A lone phenylalanine stood among the small, aliphatic and charged side chains of a mostly helical site on the target, an isochorismatase family protein from Micromonosporaceae. A nanobody directed at this site was mutated stepwise, each time from the best design so far. All complexes were modelled, and the binding outcomes drawn from them were predictions rather than measurements.

Target sequence: MTAIDYDTRTEALFVSDLQRSEEPTPELIRAAVTETVDRLGERGCAALVAQEFGEHPDCAMTRMQWARHAILEAFRPE

Starting nanobody: EVQLVESGGRLVRTGGSLRLSCAASGFTFGIDYMGWFRQAPGKEREVVAAIVVSRGVTWHADFVKGRFTISRDNAKNTVYLQMNSLKPEDTAVYYCAAFDFRSSSPNGPILYWGQGTQVTVSS

Predicted structure:
């Protein structure tokens, strides 16, 4: 798997089945990102994010804030 | 700040075609998701189509698939909705929306809406 950029990782987590309330580990987040990108592709993830922002904008904004933070933590360089 | 201006809505006959335009202006850095929505009287607003502008990724709702196509202008922050085979049930105010979730601000994502353009399809 080639390197996946920050935006694609964030979108993949956003559309995955993981929930903030489950407090997923960095390892689980990384696995969900890989699985979701493999299943939907980068384009599929982006399209589903756009759909969710259209249908449930307030919920989507909250979820995106969580996803952005979670990706920063799960994919920190080190 | 971003401003969205829709144009192109008008009265057309059933079976006709129409192209809506949405021009984004202002500070558009971080705007990558744009979409078309519609709201008929007494109904909830519903998403019609969406595009990820930088990557050219599009999505269309099932009820318009094969009839409507979202696209973008190569040179500008303008998106279009090509509407073919129009039906009376397509009558609605059509809204453009844009999402800025890459803001460097700690406030997070921002959602912009246009004023809407009326599409009326007569029998």
């Amino acid at each position: 798997m080639t390197a996946i950029d920050y935006d694609t990782r964030t979108e993949a987590l956003f559309v995955s089945d993981l929930q903030r309330s489950e407090e997923p580990t960095p390892e689980l987040i990384r696995a969900a990102v890989t699985e979701t990108v493999d299943r939907l592709g980068e384009r599929g993830c982006a399209a589903l994010v756009a759909q969710e922002f259209g249908e449930h904008p307030d919920c989507a904004m909250t979820r995106m804030q969580w996803a952005r933070h979670a990706i920063l933590e799960a994919f920190r360089p080190e | 700040e971003v401003q969205l201006v829709e144009s192109g809505g008008r009265l057309v006959r059933t079976g006709g075609s129409l192209r809506l335009s949405c021009a984004a202006s202002g500070f558009t850095f971080g705007i990558d998701y744009m979409g078309w929505f519609r709201q008929a009287p007494g109904k909830e607003r519903e998403v019609v189509a969406a595009i990820v502008v930088s990557r050219g990724v599009t999505w269309h709702a099932d009820f318009v698939k094969g009839r409507f196509t979202i696209s973008r202008d190569n040179a500008k922050n303008t998106v279009y909705l090509q509407m073919n085979s129009l039906k009376p049930e397509d009558t609605a105010v059509y809204y453009c929306a844009a999402f800025d979730f890459r803001s460097s601000s700690p406030n997070g994502p921002i959602l912009y809406w246009g004023q809407g353009t009326q599409v009326t399809v007569s029998s």

Residues were numbered sequentially along each chain, not by an antibody scheme. At the start, binder F99 lay against that phenylalanine, target F53, while binder Y33 and R55 made polar contacts with target E11.

## Design 1: P109→G

Binding after P109→G, in CDR3, was predicted to be about the same. The proline had rested against target M61 and Q65, which glycine only grazed. The pose shifted and binder F101 settled against target R68, perhaps offsetting the loss. The starting design was retained.

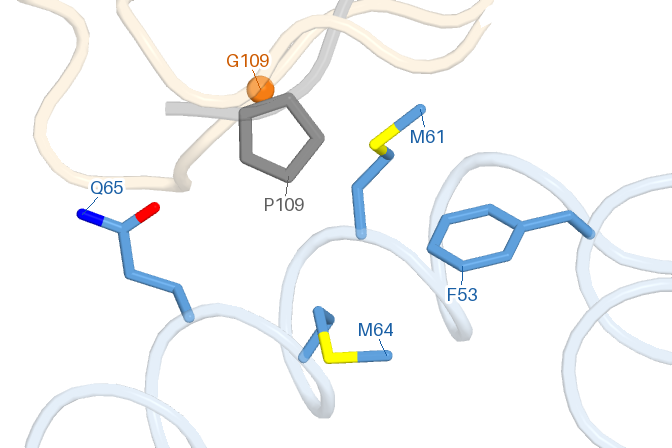
P109→G near target F53, M61, M64 and Q65, with the old side chain gray, the new residue orange and target residues blue. Only one of the repeated predictions is pictured each time, with dashes for its possible hydrogen bonds; the text counts only contacts that most of the models share.

## Design 2: A50→V and P109→V

Together, A50→V and P109→V improved computed target engagement. In CDR2, binder V50 fitted against target A50, which alanine had scarcely reached, while V109 contacted target M61 but not Q65. The pose shifted, bringing binder V47 onto target G54, binder V57 onto target A46, and binder D32 near the like-charged target D7. This comparison alone could credit neither mutation, and both were carried forward.

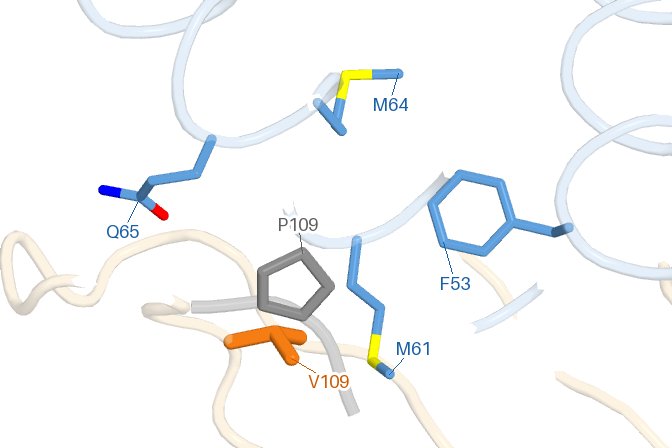
P109→V beside target F53, M61, M64 and Q65.

## Design 3: V109→G

The predicted binding outlook for V109→G was positive, and the glycine was kept. It only brushed target M61 and Q65, but binder F99 gained contact with target P57. Binder R55 lost a salt bridge to target D5, and binder F101 a backbone hydrogen bond to target R68, so the contacts did not clearly explain the gain. This design differed from design 1 only by A50→V, suggesting that valine usefully filled space over the target's small alanine.

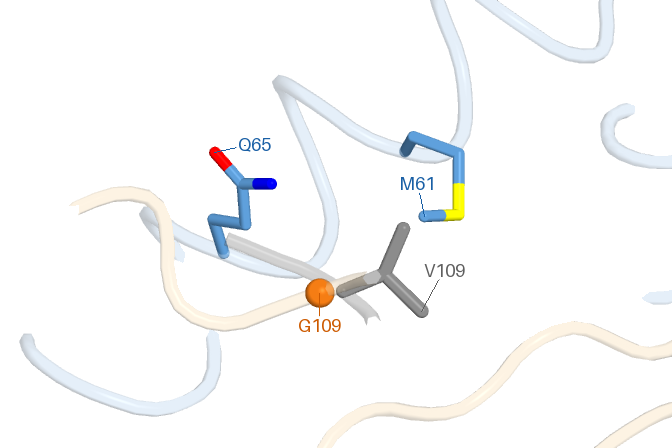
V109→G beside target M61 and Q65.

## Design 4: W59→L

With W59→L, predicted binding went down. The CDR2 tryptophan had spread across target A50, Q51 and E55, whereas leucine reached only A50. Binder F37 gained contact with target G54, but binder V57 left target R43 and A46, and binder D32 lost its salt bridge to target R68. The broad ring probably covered this helical surface better, and it was retained.

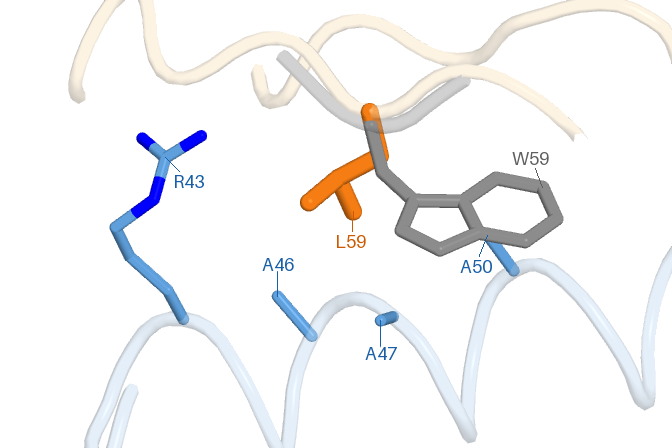
W59→L, with the old binder laid onto the new pose, near target R43, A46, A47 and A50.

## Design 5: V52→A

Binding after V52→A was predicted to be weaker. This CDR2 valine had sat against target A46, which alanine hardly reached, and binder V50 also parted from target F53. A new backbone hydrogen bond from binder G108 to target Q65 apparently could not make up for the looser nonpolar fit. Valine stayed.

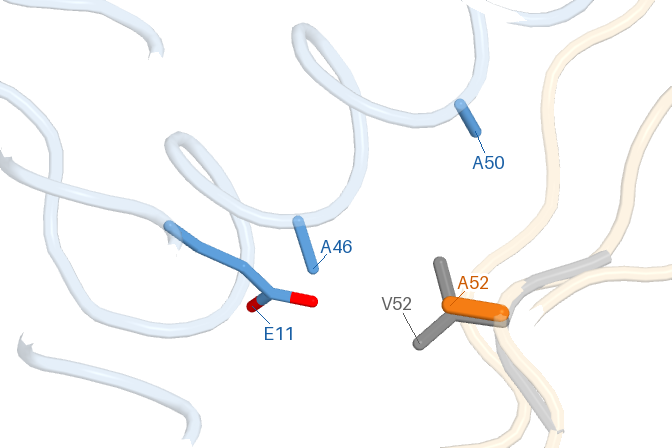
V52→A among target E11, A46 and A50.

## Design 6: Y33→M and R55→W

The pair Y33→M and R55→W reduced modelled engagement relative to the best design so far. In CDR1, Y33 had hydrogen-bonded to target E11 and contacted V49, F53 and M64, of which methionine kept only F53. In CDR2, R55 had formed a hydrogen bond to target T8 and a salt bridge to E11. Tryptophan instead lay against target E42 and R43, with a backbone hydrogen bond to R43.

The pose shifted, rearranging contacts around target R68 as well. Depriving the target's E11 carboxylate of these partners was a plausible cost, but neither mutation could be blamed alone. Both were dropped.

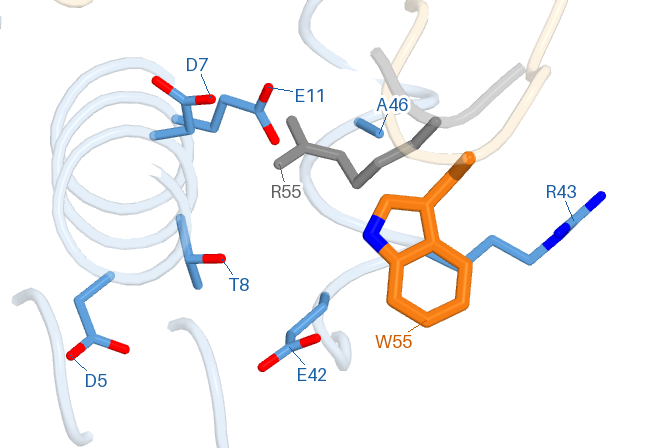
R55→W among target D5, D7, T8, E11, E42, R43 and A46.

## Design 7: L111→H

The computed outlook for L111→H, in CDR3, was negative. Both side chains contacted target M61, although binder V50 lost contact with target F53. A polar imidazole may have suited the methionine less well than leucine, which was retained.

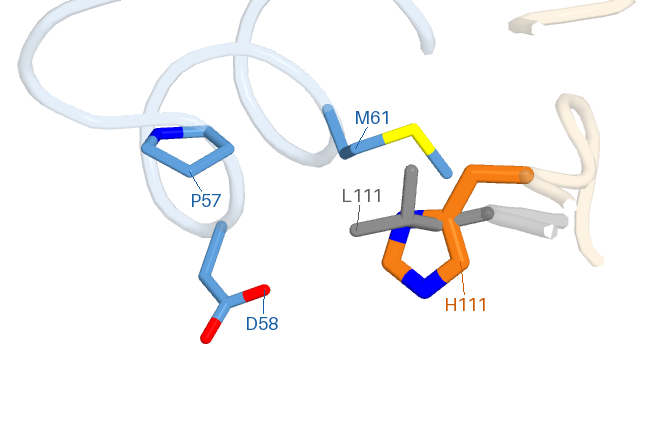
L111→H near target P57, D58 and M61.

## Design 8: F99→L

Predicted binding fell with F99→L. The CDR3 phenylalanine had spanned target F53, P57 and M61, and leucine no longer reached P57. Binder V50 also left target F53, while binder R102 gained a salt bridge to target D7. The smaller side chain probably filled this hydrophobic patch less completely, and it was not kept.

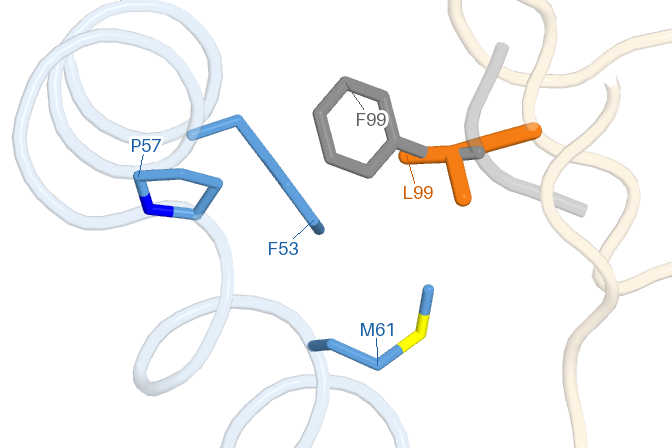
F99→L against target F53, P57 and M61.

## Design 9: F99→N

Binding after F99→N was expected to be weaker. Asparagine kept only the contact with target M61, and binder Y33 lost its hydrogen bond to target E11 and its contacts with V49 and M64. Despite new contacts from CDR2, a small polar amide seemed a poor substitute for the ring. Phenylalanine stayed.

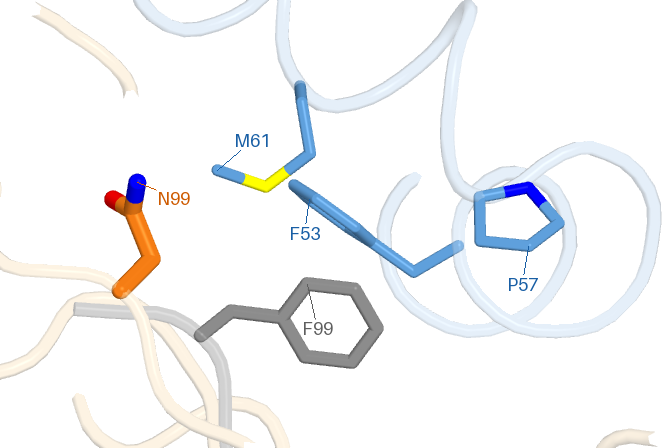
F99→N against target F53, P57 and M61.

## Design 10: N107→A

N107→A left computed engagement comparable to that of the best design so far. The CDR3 asparagine had only skimmed target Q65, and alanine made no lasting contact, so there was apparently little to lose. The mutation was not adopted.

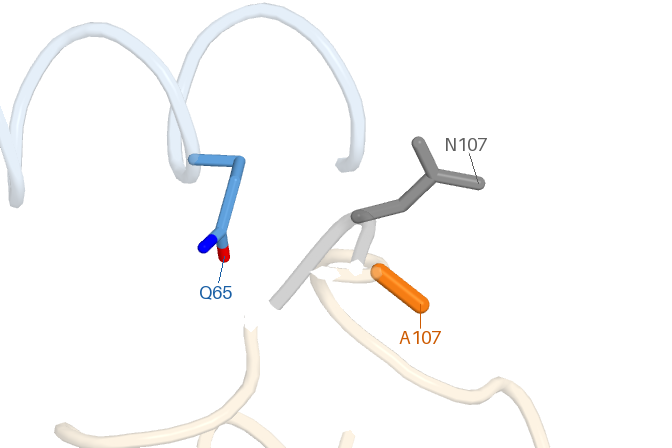
N107→A near target Q65.

## Design 11: R102→S and G108→S

The predicted outlook for R102→S with G108→S was positive, and both CDR3 mutations were carried forward. Neither serine held a stable contact with the target. R102 had held none either, and G108 had merely grazed target Q65. Binder V50 lost contact with target F53, so that loss did not always accompany a poorer design. The contacts neither explained the gain nor separated the mutations.

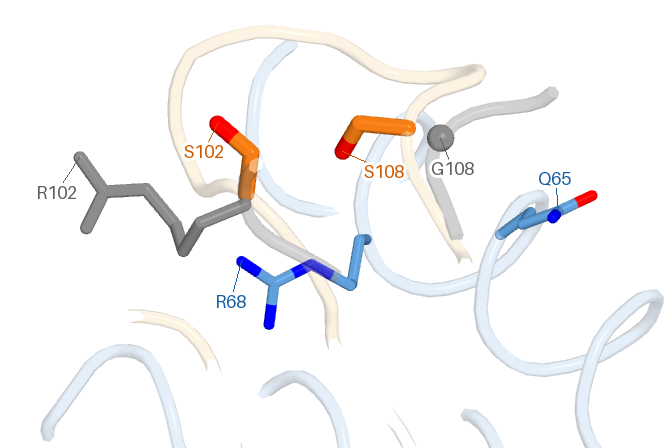
R102→S and G108→S near target Q65 and R68.

## Design 12: F99→L and I110→V

With F99→L and I110→V, predicted binding dropped steeply. Leucine again kept target F53 and M61 but missed P57, while valine lost the faint contact that binder I110 had made with target M61. Design 8 made the leucine a suspect, but this pair could not settle the matter. Neither mutation was kept.

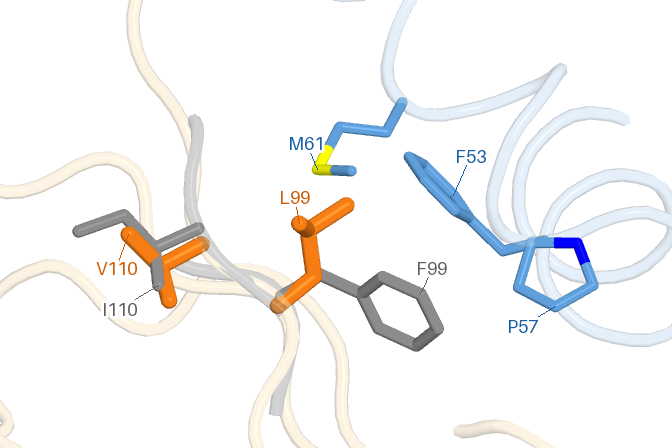
F99→L and I110→V beside target F53, P57 and M61.

## Design 13: F99→L

Binding after F99→L alone, now alongside the new serines, was predicted to be far weaker. Leucine contacted only target F53, losing P57 and M61, and binder D32 came close to the like-charged target D7. Removing the ring was thus sufficient for a large computed penalty without I110→V. Phenylalanine was retained.

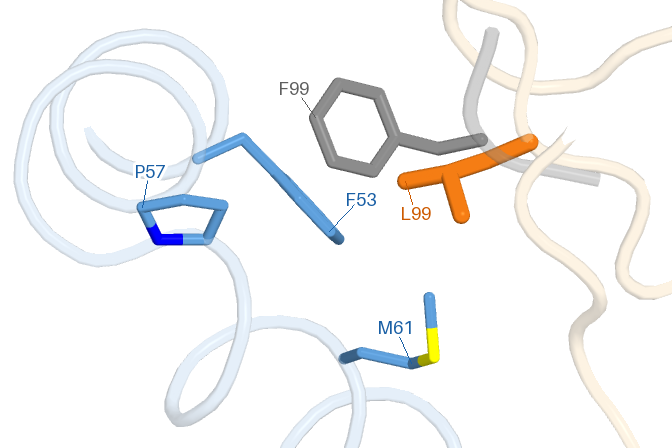
F99→L with target F53, P57 and M61.

## Design 14: Y33→R

Y33→R greatly reduced modelled engagement and was discarded. Tyrosine had combined a hydrogen bond to target E11 with nonpolar contacts to V49, F53 and M64. Arginine could in principle pair with a glutamate, but no reliable pose emerged, so its contacts could not be assigned. Its charge may have been poorly tolerated among the hydrophobic neighbours.

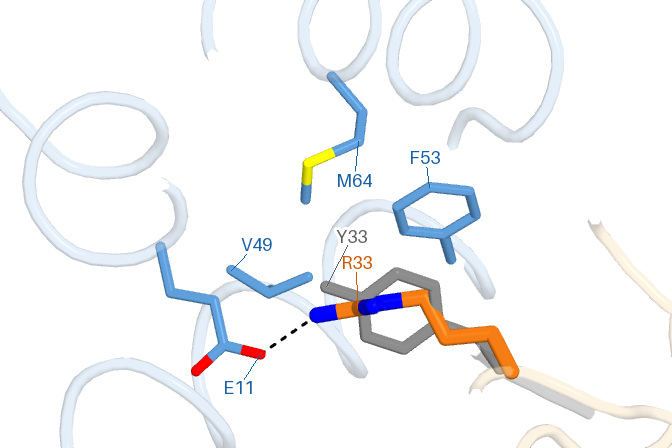
Y33→R with target E11, V49, F53 and M64.

## Design 15: D32→R

The computed outlook for D32→R, in CDR1, was positive. Aspartate had formed a salt bridge with target R68, whereas arginine bridged to target D7, although it lay near the positive R68. Binder R55 exchanged its salt bridge to target E11 for one to D5 and gained a backbone hydrogen bond to target R43. Pairing with the acidic residues near the target's N-terminus appeared to outweigh the repulsion, and the arginine was kept.

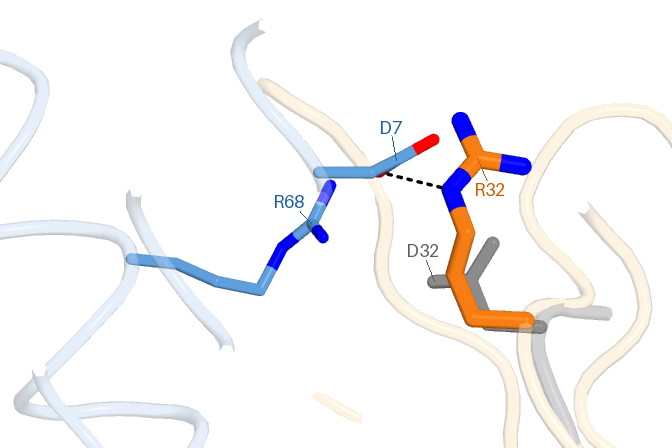
D32→R near target D7 and R68.

## Design 16: R55→G

Predicted binding went down with R55→G. Glycine preserved the backbone hydrogen bond to target R43 but gave up the salt bridges to target D5 and E42 and the hydrogen bond to T8. The long, charged side chain therefore seemed to contribute, and it was retained.

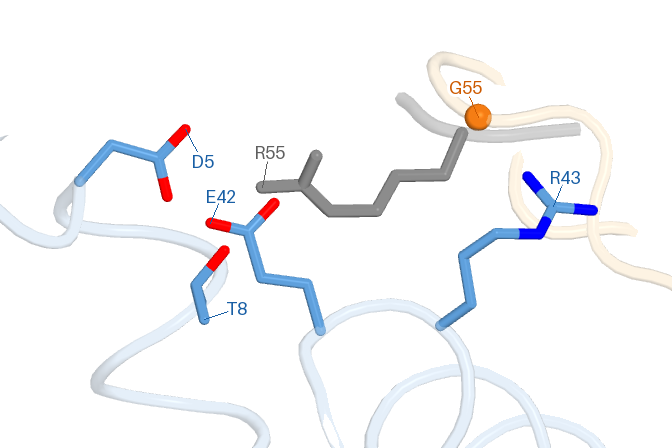
R55→G among target D5, T8, E42 and R43.

## The resulting nanobody

Design 15 was the best overall, with predicted binding far better than at the start and a confidently modelled interface. It carried D32→R, A50→V, R102→S, G108→S and P109→G.

Final sequence: EVQLVESGGRLVRTGGSLRLSCAASGFTFGIRYMGWFRQAPGKEREVVAVIVVSRGVTWHADFVKGRFTISRDNAKNTVYLQMNSLKPEDTAVYYCAAFDFSSSSPNSGILYWGQGTQVTVSS

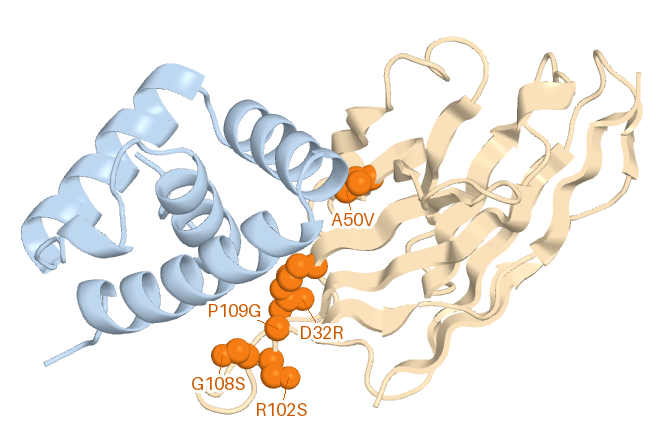
The whole final complex, with the target pale blue, the binder pale orange and side chains that differ from the start as orange spheres.

The predictions favored a binder with aromatic side chains around target F53: F99 to extend across target P57 and M61, and Y33 to combine nonpolar contact with a hydrogen bond to target E11. Binder F101 shared this patch but was never varied. Over the helix bearing target A46 and A50, they favored valines at binder positions 50 and 52 and the broad ring of W59. Leucine at binder position 111 was preferred to histidine beside target M61, and arginines at binder positions 32 and 55 suited the acidic target residues D5, D7 and E42.

Binder positions 102 and 107 to 109 tolerated small side chains. The changes to avoid, on these predictions, were shrinking binder V52, W59 or F99, stripping the side chain from R55, and replacing Y33, F99 or L111 with a more polar or charged residue.